Reading a minibinder interface, one side chain at a time

The surface our binder covers is a short helix and the loops around it, on a catechol 2,3-dioxygenase-like lactoylglutathione lyase family enzyme from Actinomycetes. Small hydrophobic side chains fill the middle of this patch, and charged ones, mostly acidic, line its rim.

Here is the target: MHEADRRGKAEDMTATLGAFVLGTPDPPALADFYRALLGWEEAERSPEWVRLKDPGRERPSLSFQLEPDHTPPTWPQRPGTQQMQAHLDLQVADLEGETARAVALGATVQEHQPQEDVRVLRDPHGHPFCLFLPGA

And here is the starting binder, 94 residues long: NSVREEFMERLEEFLEELAESGNLEGVFLGFSYDPKTDILYFALVTKNKEMKREFREFMEEYADDPEFKEFVKEERKEFNEYIREFLKEARKRQ

In silico complex, binder last:
């Protein structure tokens, strides 16, 4: 049978996660860091907007939006400051090796590390993100 | 003595000096290799500028040595674990 008489349109009508978006004063520069770190592909590129995608998958994407006035949030969290609200968790098989590579690519390791199987870093534009081992 | 044995002796010596140099909170040392690009990575994170200089000079002695590169390709997880355990134990003593 060909016409989808099942609830196919209902599935198409539900929202799906399209992208996680990071604000940055320089979308191409920050995207280049994550492209190198993740091995993802560049799907769109402009001075104001870059979209990276996992090879073989269109969505969800990692996207970078121009925010000329971006300032990094605080980490660790402190009341009354510009707190981190969301961050990337990136699963890795080799925590130490991937930390070393991330630093060489331009990330910084944070002084406070509350969990042994997680590494908290900031990207070159100051967004906190984590590398973590499976089972963390 | 092999390049591996010499390097590990000097790494151990460096780690001892690093641990004596100050607060180890936020200090990280590690090595990586990306087979897609054939690039060796290494990083020392510390606020101590002298230790950064010493590490750079130490790595410059090995950076172009093909035996060292092969050692890192094959054994990096093992000596990264050694470094991690060393720093973990050293922090307990602070």
């Amino acid at each position: 049978m060909h016409e989808a008489d099942r609830r196919g349109k209902a599935e198409d009508m539900t929202a799906t996660l399209g992208a996680f978006v990071l604000g940055t004063p320089d979308p191409p520069a920050l995207a280049d860091f994550y492209r190198a770190l993740l091995g993802w592909e560049e799907a769109e590129r402009s001075p104001e907007w870059v979209r990276l995608k996992d090879p073989g998958r269109e969505r969800p994407s990692l996207s970078f939006q121009l925010e000329p006035d971006h300032t990094p949030p605080t980490w660790p969290q402190r009341p009354g400051t510009q707190q981190m609200q969301a961050h990337l968790d990136l699963q890795v098989a080799d925590l130490e090796g991937e930390t070393a590579r991330a630093v060489a690519l331009g990330a910084t390791v944070q002084e406070h590390q509350p969990q042994e199987d997680v590494r908290v870093l900031r990207d070159p534009h100051g967004h906190p993100f984590c590398l973590f081992l499976p089972g963390a | 003595n092999s390049v591996r044995e010499e390097f590990m002796e000097r790494l151990e010596e460096f780690l001892e000096e690093l641990a004596e140099s100050g607060n180890l909170e936020g200090v990280f040392l590690g090595f990586s290799y990306d087979p897609k690009t054939d690039i060796l990575y290494f990083a020392l994170v510390t606020k101590n500028k002298e230790m950064k200089r010493e590490f750079r000079e130490f790595m410059e002695e090995y950076a172009d040595d093909p035996e060292f590169k092969e050692f890192v390709k094959e054994e990096r997880k093992e000596f990264n674990e050694y470094i991690r355990e060393f720093l973990k134990e050293a922090r307990k003593r602070q």

Everything we say about binding rests on computed models of the complex, so neither the structures nor the outcomes are measurements.

The binder lays two strands across the target helix. The first carries Phe28 and Ser32, and the second Tyr41, Ala43 and Val45. Its third helix runs past target Asp94, Glu96 and Glu116, while Lys47, in a binder loop, pairs with target Glu111. Each mutant makes one replacement in the binder, and we compare it with the parent sequence, meaning the best design so far.

1. The bottom line on Ala43 to Val is poorer predicted binding. In the parent sequence, this second-strand alanine rests against target Ala100 and Val103. The mutant cannot be placed reliably on the target, so we can only infer that a branched side chain is too bulky here. We keep alanine.

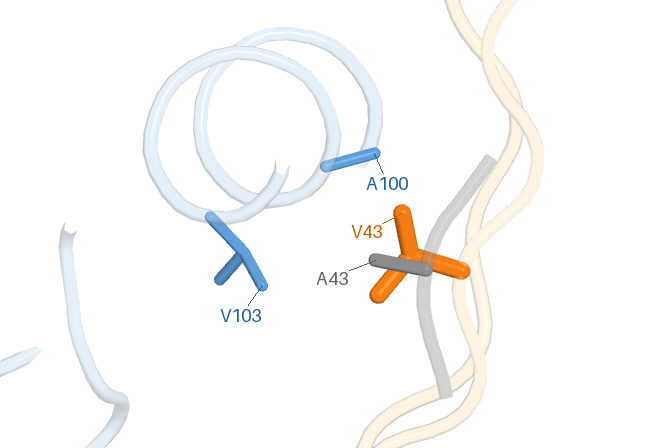
Ala43 to Val beside target Ala100 and Val103, with the old side chain gray, the new one orange and target residues blue. Only one of the repeated predictions is pictured each time, with dashes for its possible hydrogen bonds; the text counts only contacts that most of the models share.

2. We evaluate Val45 to Glu, and this mutant is predicted to bind far more strongly than the parent sequence. Valine, on the second strand, touches target Val103 and Val109. Glutamate lies against target Thr108 and Val109 and hydrogen-bonds to the Val109 backbone, while binder Phe28 also gains contact with Val109. An exposed backbone amide would suit a carboxylate, which may explain the gain. We carry Glu45 forward.

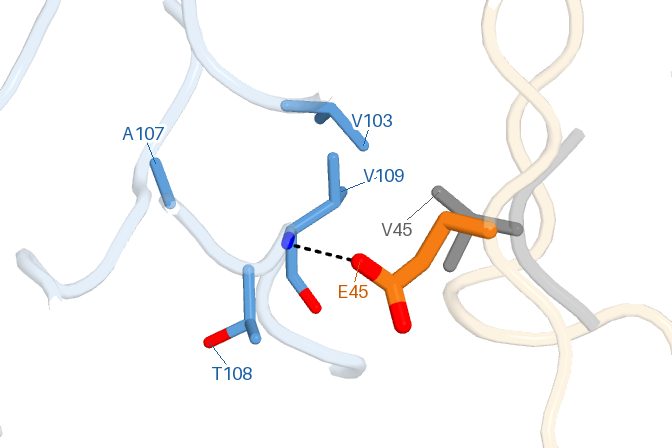
Val45 to Glu, with target Val103, Ala107, Thr108 and Val109.

3. For Phe28 to Trp, predicted affinity is severely compromised. From the first strand, phenylalanine nestles among target Glu96, Thr99, Ala100 and Val109. With tryptophan, no trustworthy arrangement of the complex emerges, perhaps because the double ring outgrows a space that fits a single one.

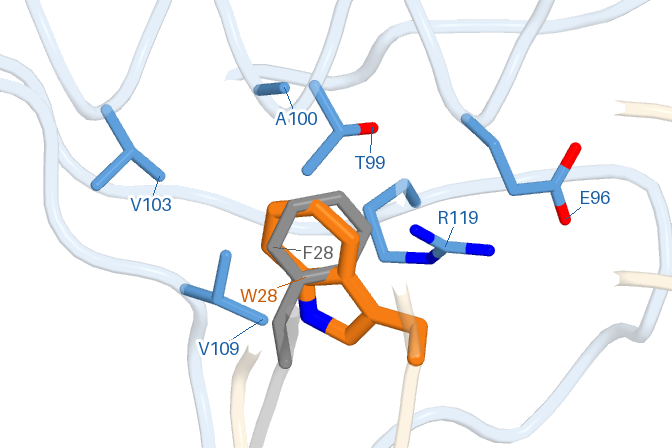
Phe28 to Trp, among target Glu96, Thr99, Ala100 and Val109.

4. Gly30 to Phe comes down to much poorer binding in the model. This first-strand glycine only grazes target Ala100, and the mutant's position on the target is uncertain. Having no side chain probably lets the strand lie close to the target helix.

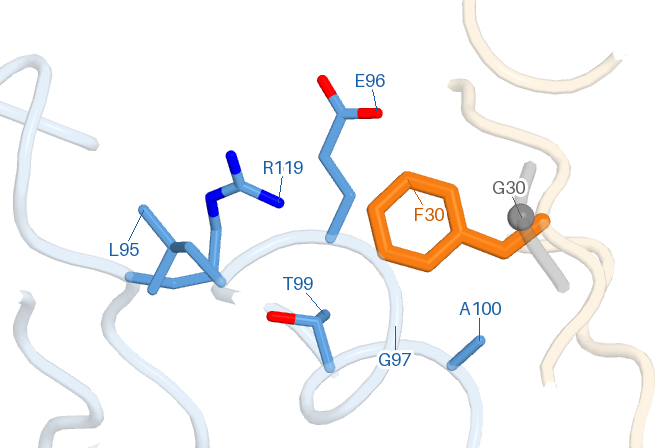
Gly30 to Phe, near target Glu96, Gly97, Thr99 and Ala100.

5. When we evaluate Asn80 to Thr, computed binding is far weaker than for the parent sequence. Both side chains sit on the third helix and lean on target Glu96, so the contacts don't explain the loss. Threonine branches close to the backbone and may fit this helical site awkwardly.

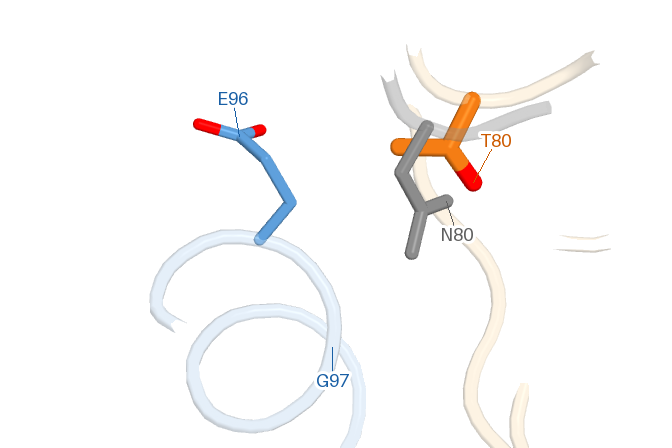
Asn80 to Thr, with target Glu96 and Gly97.

6. With Tyr41 to Arg, expected affinity falls sharply. The tyrosine, on the second strand, spans target Arg101, Ala104 and Leu105, and arginine keeps only Ala104. Farther off, binder Ser32 loses its hydrogen bond to the target Gly97 backbone, and binder Glu45 loses both its bond and its packing with target Val109. Trading a broad ring for a positive charge near Arg101 plausibly unsettles the whole sheet's fit.

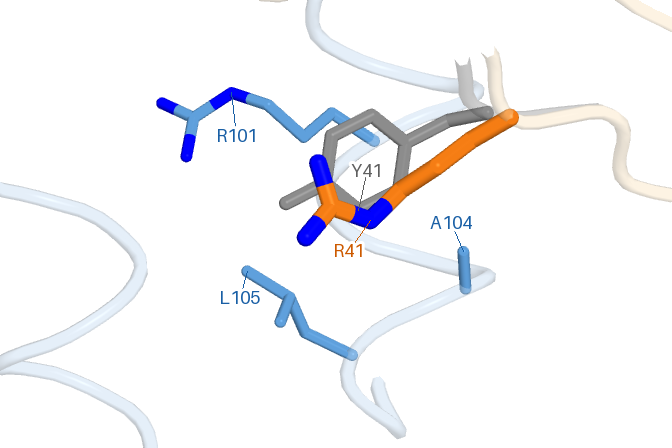
Tyr41 to Arg, beside target Arg101, Ala104 and Leu105.

7. The bottom line on Arg84 to Asn is that predicted binding is essentially unaffected. Arginine, on the third helix, rests against target Glu96, and asparagine does too. That contact apparently does not require a positive charge. The parent sequence stays as it is.

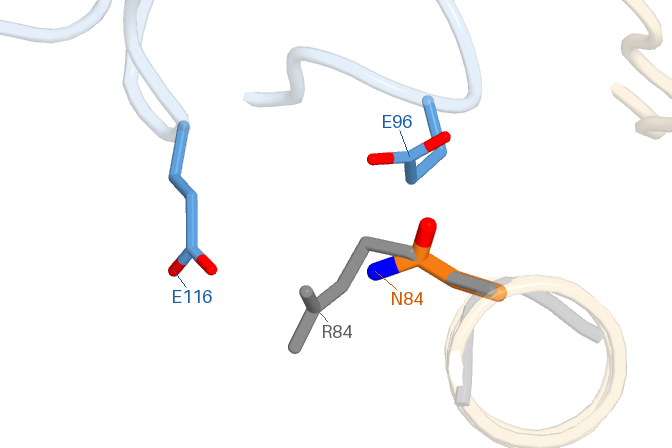
Arg84 to Asn, with target Glu96 and Glu116.

8. We evaluate Arg84 to Lys, and this mutant is modelled to bind more strongly than the parent sequence. Lysine meets target Glu96 just as arginine does, so the contacts offer no explanation. Both are positive, but the slimmer, flexible lysine may settle better beside this acidic rim. Lys84 joins Glu45 in the parent sequence.

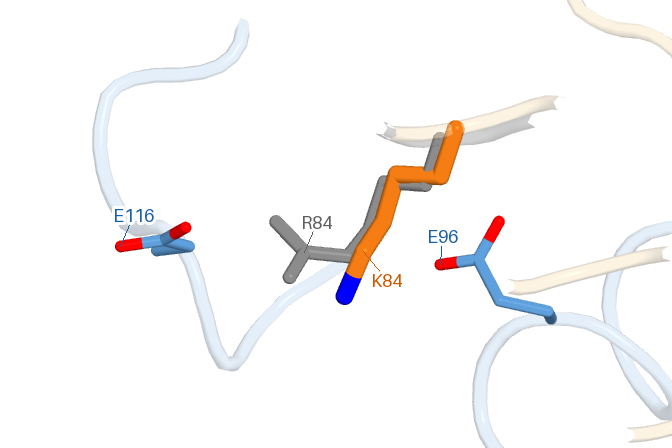
Arg84 to Lys, with target Glu96 and Glu116.

9. For Glu45 to Val, computed affinity is heavily compromised. Valine returns to target Val103 and Val109, giving up Thr108 and the backbone hydrogen bond. Binder Phe28 also lets go of target Val109, and a contact gained between binder Lys77 and target Asp94 evidently does not compensate. Glutamate's advantage therefore holds with Lys84 present, and we keep it.

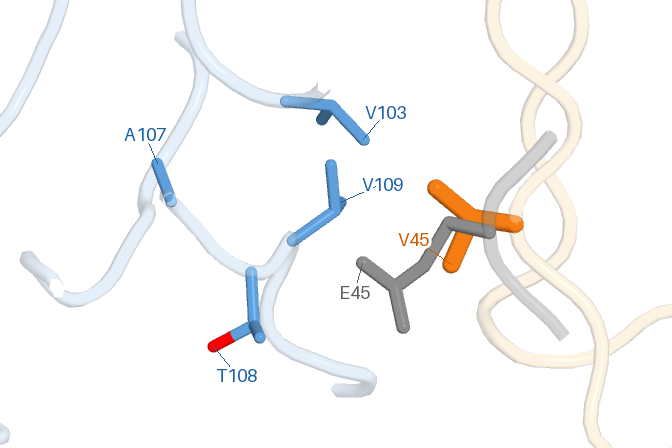
Glu45 to Val, with target Val103, Ala107, Thr108 and Val109.

10. The upshot of Asn80 to Gly is much poorer predicted binding. Asparagine lies against target Glu96, whereas glycine makes no lasting contact with the target and may also loosen the third helix. Taken with the threonine mutant, this suggests that asparagine's particular shape or polarity matters.

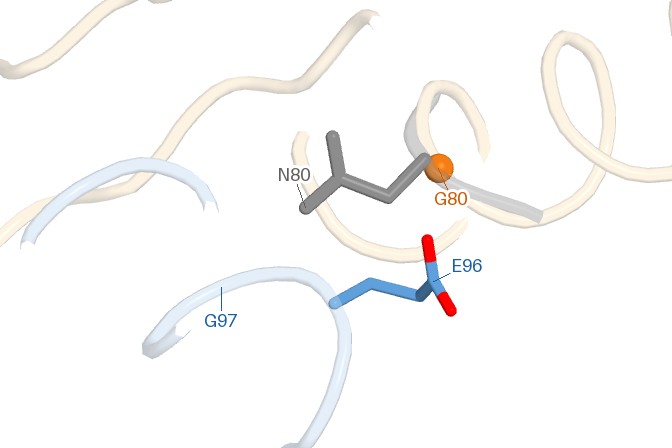
Asn80 to Gly, beside target Glu96 and Gly97.

11. Evaluating Gly30 to Lys, we get a binder expected to hold far more weakly than the parent sequence. Glycine just brushes target Ala100, and with lysine we have no dependable model of the contacts. A flexible, charged chain fares much like the aromatic ring, so lack of room is the likely common cause.

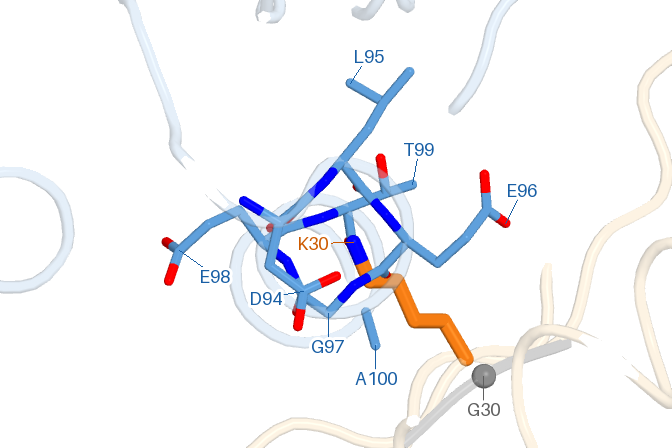
Gly30 to Lys, laid onto the parent sequence's pose, with target residues Asp94 through Ala100.

12. With Phe42 to Tyr, predicted affinity is about unaltered. Either ring makes only glancing contact with target Ala104. Side chains alternate sides along a strand, so with binder positions 41 and 43 facing the target, this one probably points away. We retain phenylalanine.

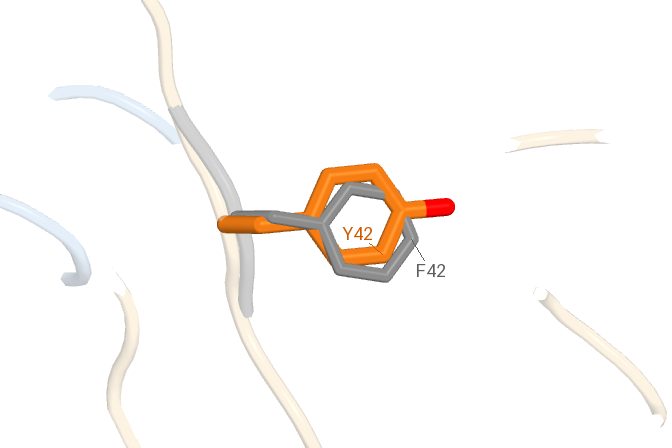
Phe42 to Tyr, with no target residue near enough to be drawn.

13. The bottom line on Gly26 to Lys is much poorer modelled binding. This loop glycine skims target Val109, Gln110 and Glu111. Lysine presses against Glu111, and binder Ala43 gains contact with target Ala104, but salt bridges disappear between binder Lys47 and target Glu111 and between binder Lys88 and target Glu116. Placing a positive charge beside an acid seems here to cost more in existing pairings than it brings.

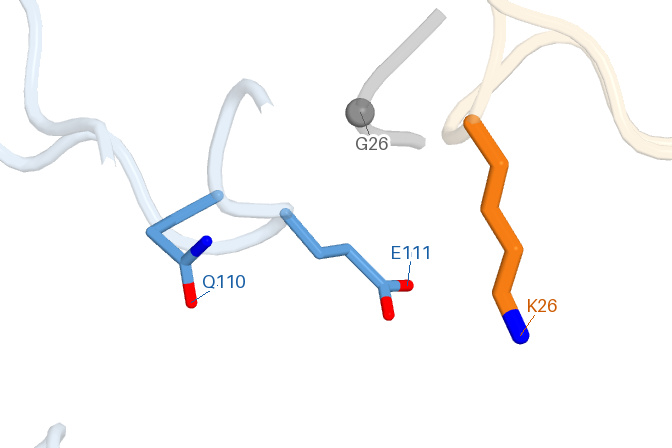
Gly26 to Lys, beside target Gln110 and Glu111.

14. We evaluate Gly26 to His, and this mutant is predicted to bind more weakly than the parent sequence. Where glycine hardly meets the target, histidine leans on target Glu111, and the bridge from binder Lys88 to target Glu116 is again lost. The penalty is smaller than with lysine, but both results suggest that bulk in this loop shifts how the binder sits.

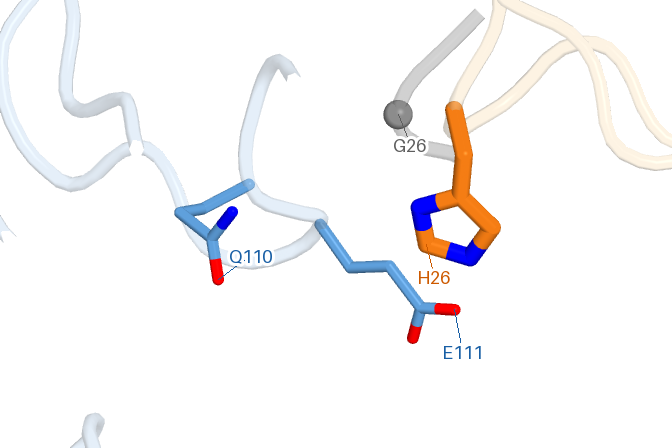
Gly26 to His, beside target Gln110 and Glu111.

15. For Lys77 to Phe, expected affinity is roughly unchanged. Lysine, on the third helix, scarcely reaches target Asp94, while phenylalanine lies against it. A hydrophobic ring has little to offer a carboxylate, which may be why the added contact earns nothing. Lys77 stays.

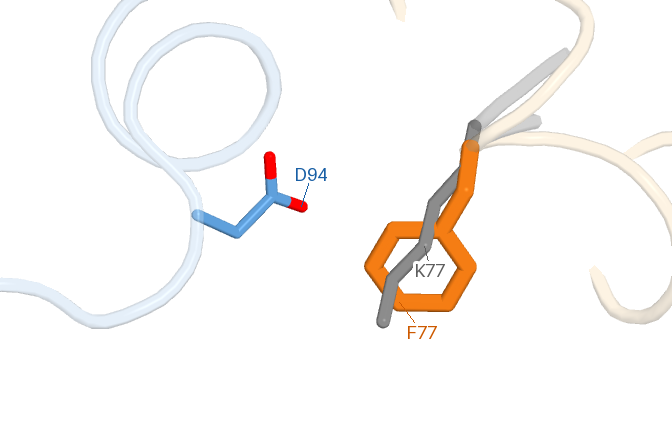
Lys77 to Phe, with target Asp94.

16. Phe31 to His comes down to poorer computed binding. Both residues make only faint contact with target Gly97 and Ala100, so the interface gives no clear reason. This first-strand side chain probably faces the binder's own core, where a more polar ring could support the sheet less well.

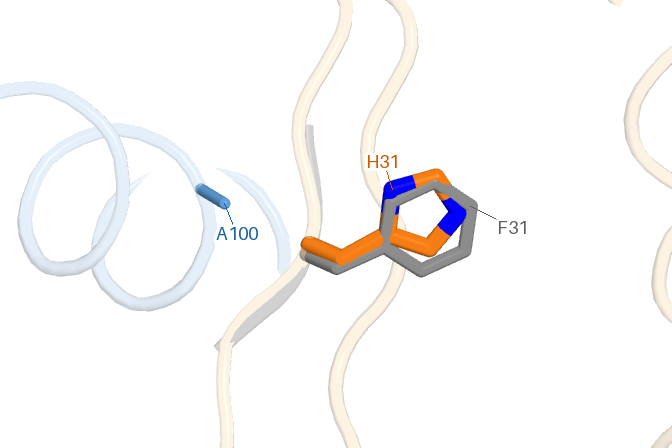
Phe31 to His, near target Ala100.

17. When we evaluate Glu45 to Phe, predicted binding is far weaker than for the parent sequence. Phenylalanine touches target Thr108 and Val109, as glutamate does, but lacks the hydrogen bond to the Val109 backbone. Valine lacks it too, which points to that bond as the likely source of glutamate's advantage.

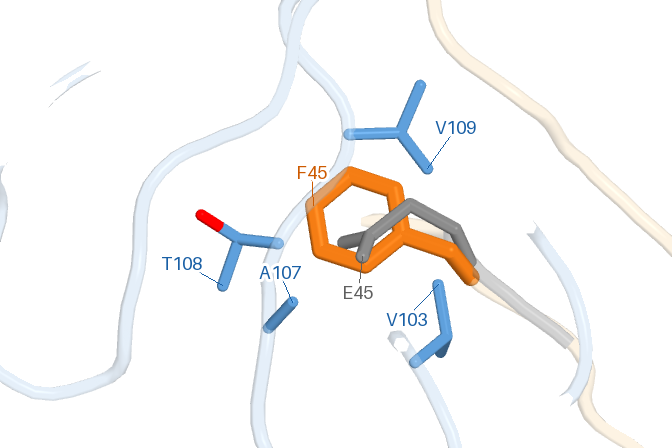
Glu45 to Phe, with target Val103, Ala107, Thr108 and Val109.

The best design in the series is mutant 8, which combines Val45 to Glu with Arg84 to Lys. It is predicted to bind far better than the starting binder, and its interface is modelled with confidence.

Here is its sequence: NSVREEFMERLEEFLEELAESGNLEGVFLGFSYDPKTDILYFALETKNKEMKREFREFMEEYADDPEFKEFVKEERKEFNEYIKEFLKEARKRQ

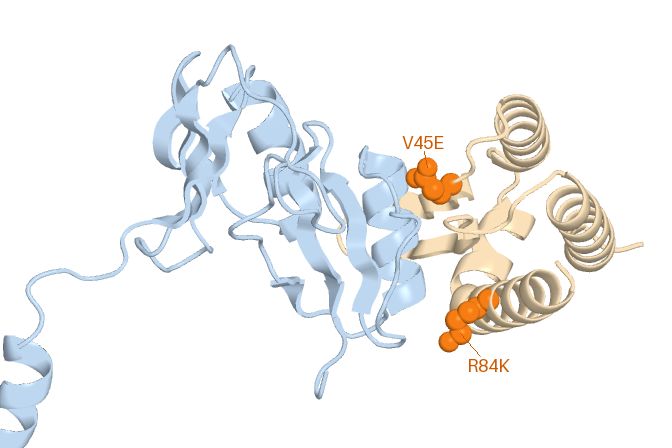
The whole final complex, with the target pale blue, the binder pale orange, and binder Glu45 and Lys84 as orange spheres.

So what does this target want? The predictions favor a close-fitting sheet, with small residues at binder positions 30 and 43 over target Ala100, flanked by the rings of Phe28 and Tyr41. They favor glutamate at position 45, hydrogen-bonded to the target Val109 backbone, in a fit that also lets binder Ser32 bond to the target Gly97 backbone. Along the acidic rim, the preferred design sets Asn80 and Lys84 against target Glu96, and pairs Lys47 and Lys88 with target Glu111 and Glu116, respectively.

The predictions argue against added bulk at binder positions 26, 28, 30 and 43, and against arginine at 41, histidine at 31, hydrophobic residues at 45, and threonine or glycine at 80. Positions 42 and 77 tolerate the replacements tried, without benefit. Above all, the models favor keeping the center snug and giving the target's exposed backbone a polar partner.